Researcher: The target is an ATP-cone domain-containing protein from the Microgenomates group: MNLQVIKRDGSIEEYSEFKIIRVMIAAGLKPDKAQSLTHLITKLLKSNSPLRVSSLEIRDKVIQELKKIDKDVVNLYSWYEKTKE

The starting design is a 93-residue minibinder: SEEEEEEEKVEEAVEALLARLVQDPEIKKFPLKGKGEKFVRIIRRAIRKFKGKSKKEKKKIARKAIEEIYEGSKNKKVMNRALDIAEEYIEEQ

Backbone model:
């Protein structure tokens, strides 16, 4: 409810696991795995900063965790995120 | 704002179409060998053109985008599968 995301353009939006899960699935991760990995990432992010996180911090954490699982998924996720730059 | 909401809808559509393409068993053998960034940009550009268009026009736009993605490819079977997926996605919207 309370974690805020600072986007690349400086605007702020509410943290949404649903958005992260959608991108992981779009990168080729199976839905159940995307859900469980996102839950882990959320816990890690909140433990480090309970109020605010940048979208770049989220991206970096997702990449870090995807590297442990599937090379093709992390590559497509990284390509997708780079197109937002 | 209205523009932010529209951009979110574009990104949701990009993600939905990418998921269908990447998860498909026939297309899974087809990462673009380091060109995935271009692939995503072509899809996003196509979806941005959907505003105000009929499903017939959206399918025409998507066909051109898929053909651009597969430009120079000898694998017409994979391209045709990608075309089918994109058209089915548009029809379901």
């Amino acid at each position: 409810m309370n974690l805020q995301v600072i986007k690349r353009d400086g605007s702020i939006e509410e943290y949404s696991e649903f958005k992260i899960i959608r991108v992981m699935i779009a990168a080729g991760l199976k839905p159940d795995k995307a859900q469980s990995l996102t839950h882990l990432i959320t816990k890690l992010l909140k433990s480090n900063s309970p109020l605010r996180v940048s979208s770049l911090e989220i991206r970096d954490k997702v990449i870090q965790e995807l590297k442990k699982i599937d090379k093709d998924v992390v590559n497509l996720y990284s390509w997708y995120e780079k197109t937002k730059e | 704002s209205e523009e932010e909401e529209e951009e979110e809808k574009v990104e949701e559509a990009v993600e939905a179409l990418l998921a269908r393409l990447v998860q498909d068993p026939e297309i899974k053998k087809f990462p673009l060998k380091g060109k995935g960034e271009k692939f995503v940009r072509i899809i996003r550009r196509a979806i941005r053109k959907f505003k105000g268009k009929s499903k017939k026009e959206k399918k025409k736009i998507a066909r051109k985008a898929i053909e651009e993605i597969y430009e120079g490819s000898k694998n017409k079977k994979v391209m045709n599968r990608a075309l089918d997926i994109a058209e089915e996605y548009i029809e379901e919207q």

Where do they meet?

Modeller: Mainly along two target helices, one bearing K19, R22, I25 and A26, the other L76, W79, Y80 and T83. The binder covers them with its first and third helices. Every structure and binding effect here is a computed estimate, plausible but unmeasured. Residues belong to the binder unless I assign them to the target.

Researcher: Is E8R/E15Q/K28Y an improvement or a regression?

Modeller: A large predicted regression, with no reliable pose. E8 and E15 originally form salt bridges with target K19 and R22, while K28 has no steady contact. Reversing one charge and neutralizing the other probably removes that attraction.

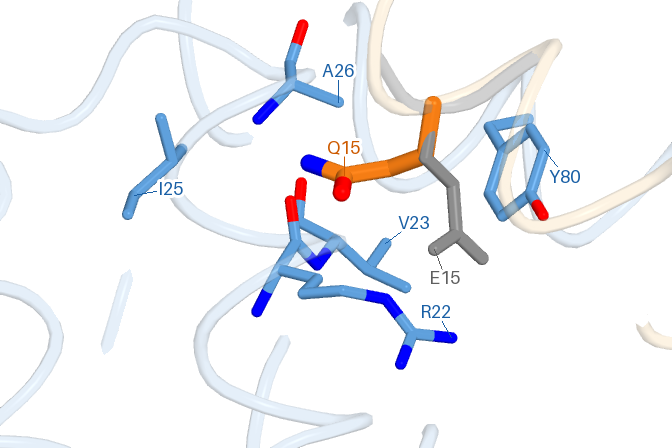
E15Q overlaid on the starting pose, with the old side chain gray, the new orange, and target residues including R22 and Y80 blue. Only one of the repeated predictions is pictured each time, with dashes for its possible hydrogen bonds; the description keeps to bonds found in a majority of the models.

Researcher: Is E11P/E15D likely to reinforce the interaction?

Modeller: No, it is predicted to undermine it badly, leaving the placement uncertain. Both glutamates hydrogen-bond to target Y80. Proline may distort the first helix, and the shorter aspartate may not reach.

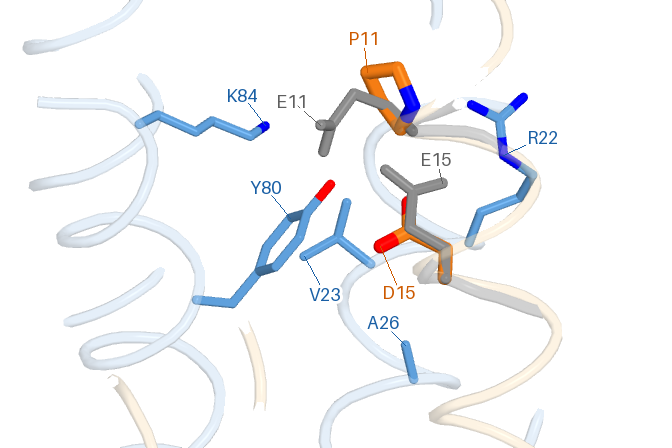
E11P/E15D overlaid on the starting pose, near target R22 and Y80.

Researcher: Does K35R/G36P/R44Y compromise binding?

Modeller: No, predicted binding improves, making this the current lead. P36 rests against target W79, which glycine only grazes. Y44 trades arginine's contacts with target T83 for packing and a hydrogen bond with target Y80. Loop position 35 stays uninvolved. Either new ring could help by covering aromatic surface.

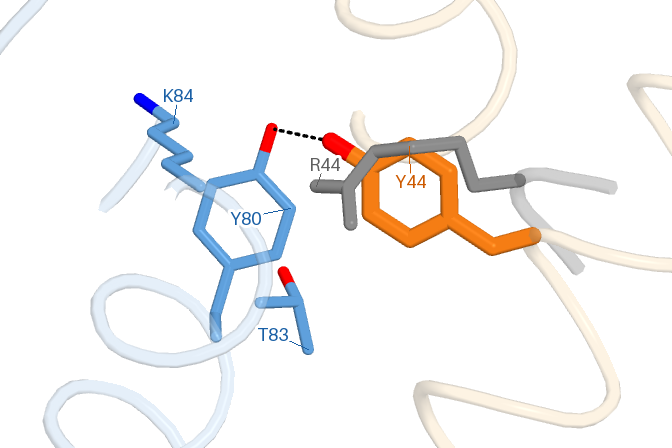
R44Y beside target Y80, T83 and K84.

Researcher: Does E8K/A19T sacrifice binding strength?

Modeller: Yes, predicted strength drops sharply, and no dependable pose emerges. Lysine may repel target K19, E8's salt-bridge partner, while branched threonine may crowd target I25 where alanine fits.

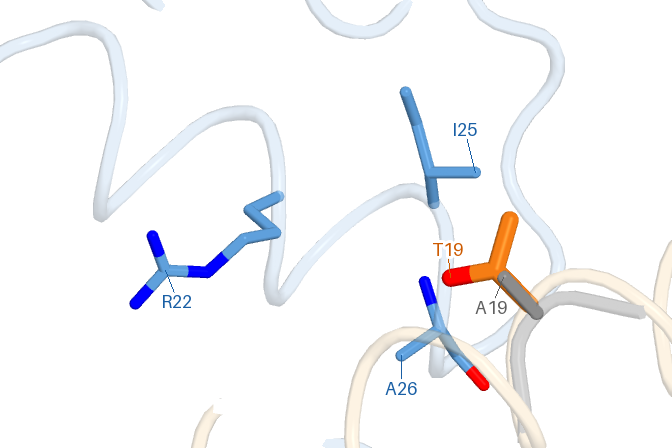
A19T overlaid on the lead's pose, near target I25 and A26.

Researcher: Can V22I/Q23K/Y44R out-bind the current lead?

Modeller: No, it is predicted to fall far short, without a settled pose. In the lead, V22 touches target G28 and L76, Q23 hydrogen-bonds to the target backbone at I25 and L29, and Y44 engages target Y80. Disturbing any of these could be responsible.

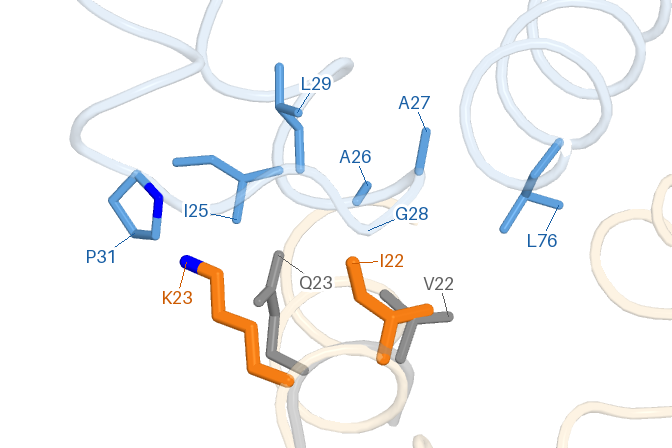
V22I/Q23K overlaid on the lead's pose, near target I25, G28 and L76.

Researcher: Is Q23K/E37P a step forward or back?

Modeller: A long predicted step back, with the docking unresolved. Lysine may forfeit Q23's backbone hydrogen bonds, and proline may strain the third helix where E37 meets target W79.

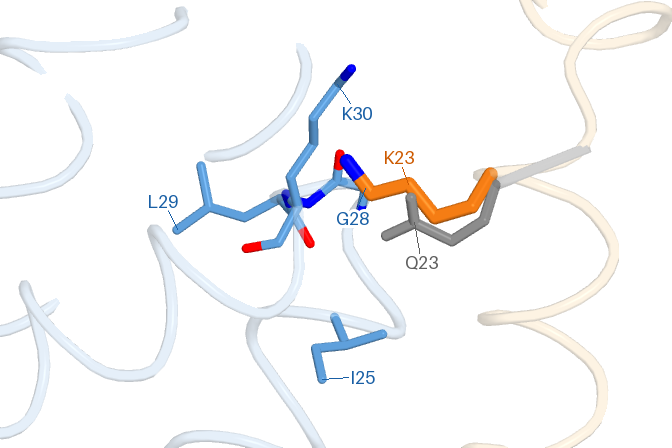
Q23K overlaid on the lead's pose, near target I25, L29 and K30.

Researcher: Should Q23H/P31L strengthen the interaction?

Modeller: Yes, the modelled interaction strengthens, and this becomes the current lead. H23 keeps glutamine's packing against target I25 and G28 and its hydrogen bond to the target's L29 backbone. Position 31 makes no steady contact either way, but neighbouring L32 now reaches target D72 and N75, perhaps because removing proline lets the second helix adjust.

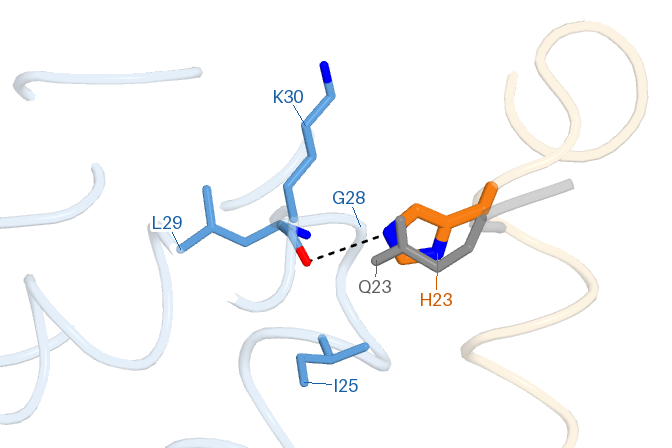
Q23H beside target I25, G28 and L29.

Researcher: Does L18M/A86S weaken binding?

Modeller: No, predicted binding roughly matches the lead, which stays. M18 retains leucine's contact with target Y80 and adds target A26, without evident benefit. Position 86 remains outside the interface.

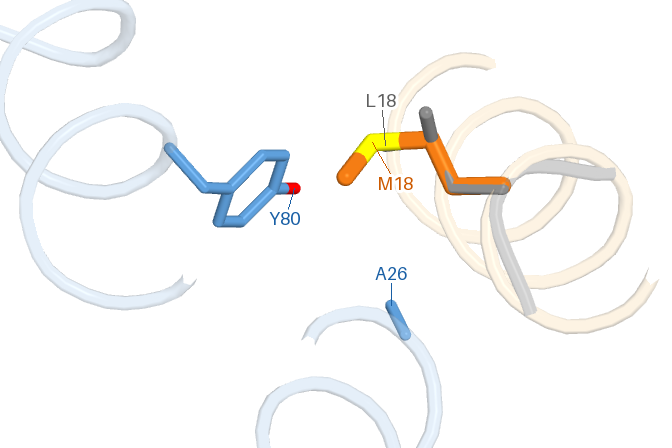
L18M beside target A26 and Y80.

Researcher: Does E8K/E11R/E37Q cost binding strength?

Modeller: Yes, the expected cost is heavy, with no trustworthy pose. In the lead, E8 grazes target K19, E11 pairs with target K84, and E37 lies against target W79. Placing positive charges near those lysines probably causes repulsion.

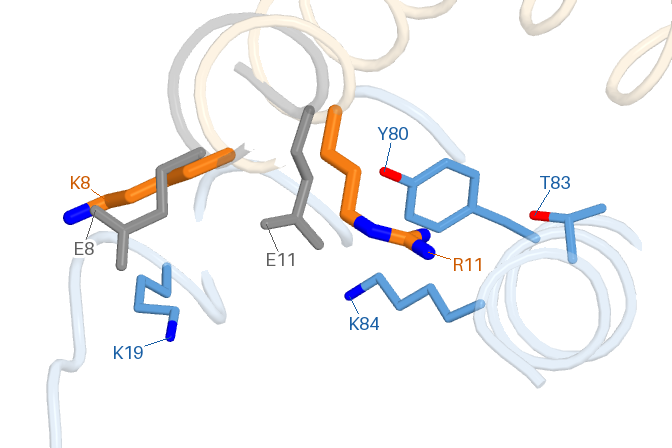
E8K/E11R with target K19, Y80 and K84.

Researcher: Can V14T/L18M beat the current lead?

Modeller: Yes, it is predicted to, and it takes over. T14 packs against target Y80, which valine only brushes, and M18 again adds target A26. F39 also gains contact with target L76. Since L18M/A86S only ties, T14 may be the difference, alone or together with methionine.

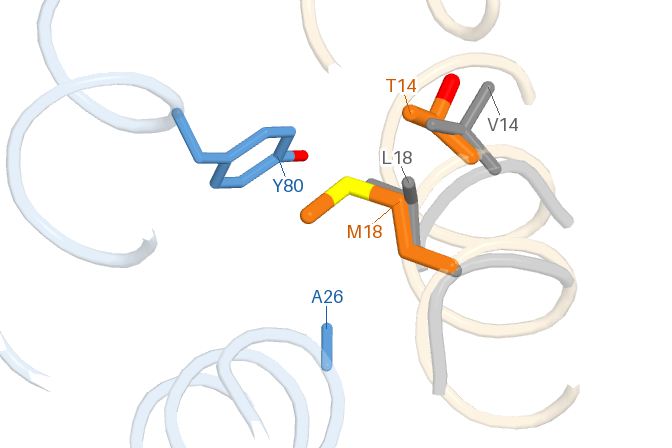
V14T/L18M beside target A26 and Y80.

Researcher: Is E12L/E15S a gain or a loss?

Modeller: A large predicted loss. L12 only skims target R22, where E12 packs. S15 still touches target R22 and Y80 but lacks glutamate's salt bridge and hydrogen bond, suggesting that contact alone is insufficient.

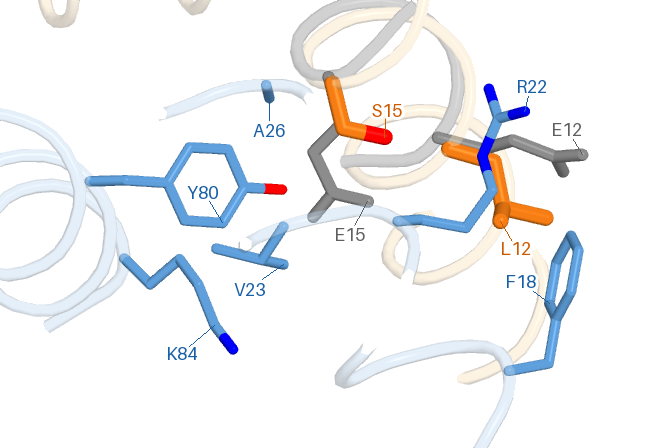
E12L/E15S with target F18, R22 and Y80.

Researcher: Is V22I/H23K/L83M likely to tighten binding?

Modeller: No, computed binding is much weaker. I22 adds target A27, but K23 loses histidine's packing and backbone hydrogen bond, and E15 loses its hydrogen bond to target Y80. Position 83 stays uninvolved. Flexible, charged lysine may suit this backbone edge poorly.

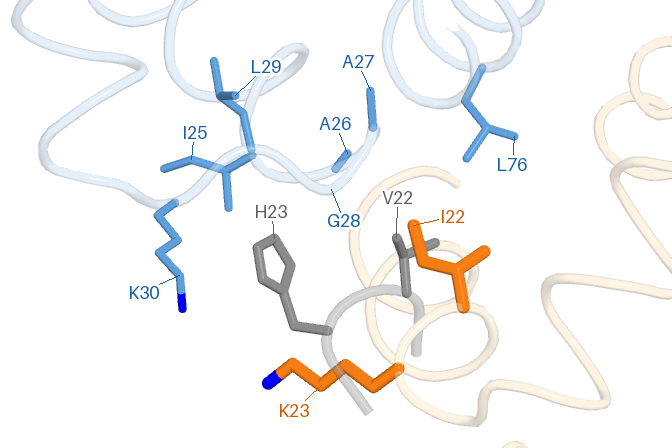
V22I/H23K with target I25, A27, G28 and L76.

Researcher: Does E4F/A19L/E37D impair binding?

Modeller: Yes, severely in the prediction, which finds no convincing pose. E4 has no steady contact to lose. Leucine may be too bulky where A19 meets target I25, and aspartate may shorten E37's reach to target W79.

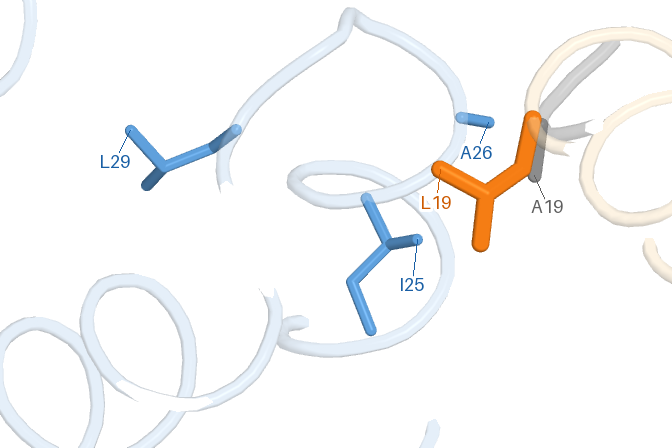
A19L overlaid on the lead's pose, near target I25, A26 and L29.

Researcher: Does E15D/L31P/P36G give up binding strength?

Modeller: Yes, a great deal of predicted strength. D15 keeps the salt bridge to target R22 but loses target V23 and Y80, so length may matter alongside charge. G36 only grazes target L76, where proline packs, and position 31 still lacks steady contact.

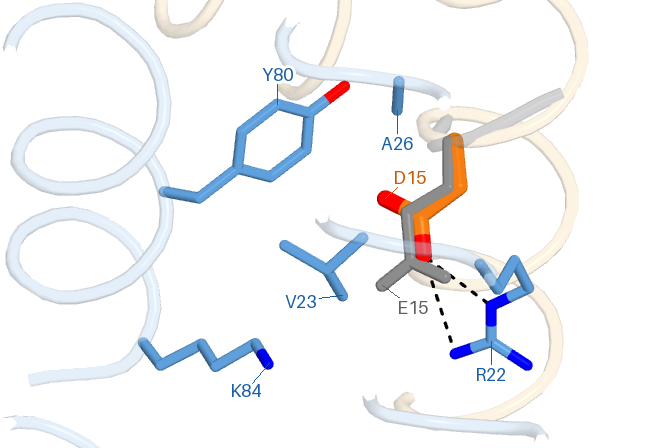
E15D with target R22, A26 and Y80.

Researcher: Can M18I/H23K outperform the current lead?

Modeller: No, it is expected to trail badly, and its placement is unclear. Branched isoleucine may not span target A26 and Y80 as methionine does, and lysine again puts H23's backbone hydrogen bond at risk.

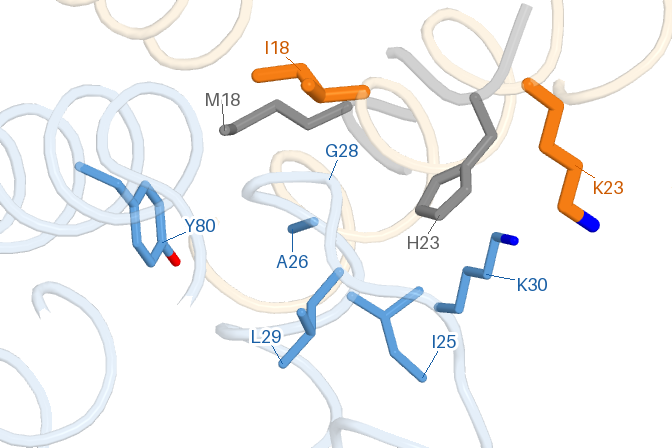
M18I/H23K overlaid on the lead's pose, near target I25, A26 and Y80.

Researcher: Is M18Q/F39Y better or worse?

Modeller: Far worse, as modelled. Q18 keeps target A26 but loses target Y80, while Y39 loses phenylalanine's contact with target L76. Both add polarity where nonpolar packing seems preferred.

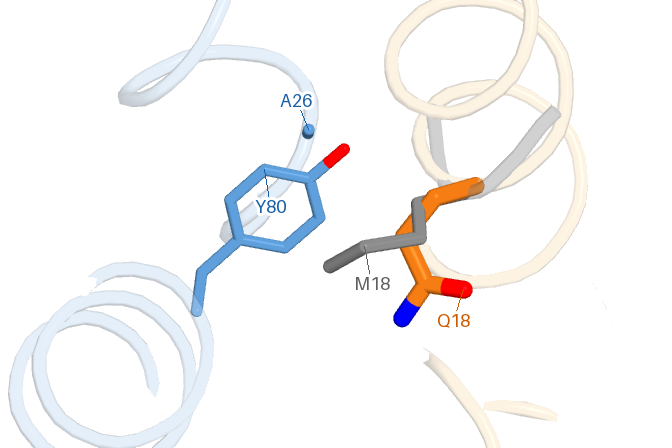
M18Q with target A26 and Y80.

Researcher: Would E12D/L32F reinforce the interaction?

Modeller: No, predicted binding is about unchanged, so the lead stands. D12 replaces packing against target R22 with a salt bridge, and F32 keeps target D72 while adding target L76. However, V22 and P36 lose that same leucine, possibly cancelling the gains.

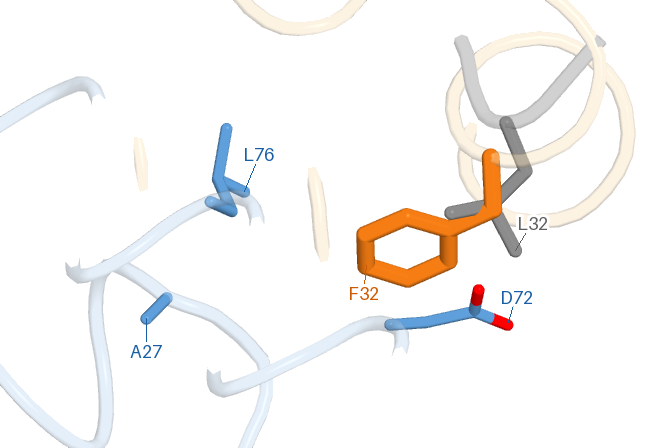
L32F with target A27, D72 and L76.

Researcher: Does H23L/V40I compromise binding?

Modeller: Yes, predicted binding suffers greatly. I40 keeps valine's contacts with target W79, Y80 and T83, whereas L23 loses hold of target I25 and G28. Leucine's side chain cannot hydrogen-bond, a plausible cause, though extra bulk at 40 may contribute.

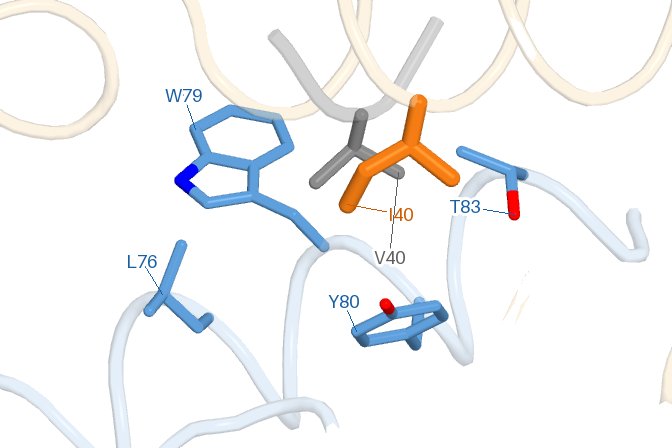
V40I beside target W79, Y80 and T83.

Researcher: Does E8D/E11I/V22I sacrifice strength?

Modeller: Yes, computed strength falls steeply. D8 loses the salt bridge to target K19, I11 keeps target K84 but loses a backbone hydrogen bond with target Y80, and I22 shifts from target L76 to G28. T14 and E15 also lose interactions with target Y80, suggesting the first helix sits differently.

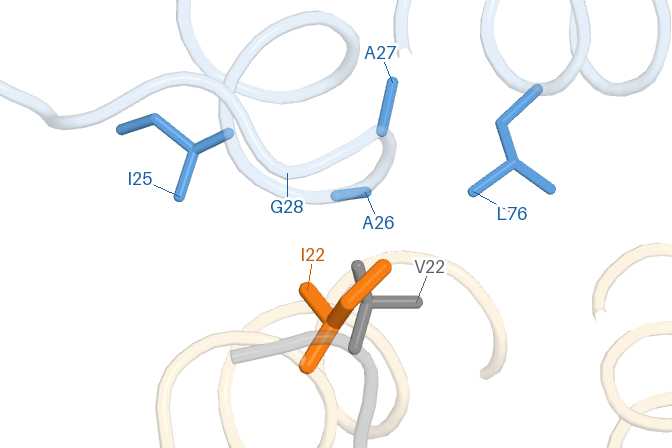
V22I with target A26, G28 and L76.

Researcher: Which candidate is best overall?

Modeller: The one carrying V14T/L18M/Q23H/P31L/K35R/G36P/R44Y, predicted to bind far better than the start, with a confidently modelled interface: SEEEEEEEKVEEATEALMARLVHDPEIKKFLLKGRPEKFVRIIYRAIRKFKGKSKKEKKKIARKAIEEIYEGSKNKKVMNRALDIAEEYIEEQ

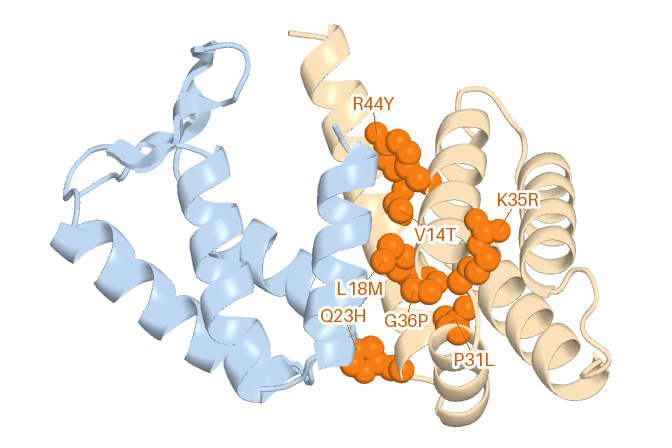
The final complex, with the target pale blue, the binder pale orange and side chains that differ from the start as orange spheres.

Researcher: What does this target want from a binder?

Modeller: The mutations come in groups, so individual preferences are inferences. The predictions favor glutamates at 8, 11 and 15, facing target K19, K84 and R22 respectively, with either acid at 12. E15 appears central because it also reaches target Y80.

Around that tyrosine, they favor threonine at 14 with methionine at 18. Nonpolar V22, P36 and F39 cover target L76, while E37, V40 and Y44 together cover target W79 and T83. Beside target I25, they favor a small alanine at 19 and a hydrogen-bonding histidine or glutamine at 23.

They disfavor candidates with positive charge at 8 or 11, a shorter or neutral side chain at 15, extra bulk at 19, 22 or 40, lysine or leucine at 23, or added polarity at 18 and 39. Proline appears to suit 36, where the third helix begins, but is best avoided at 11 and 37.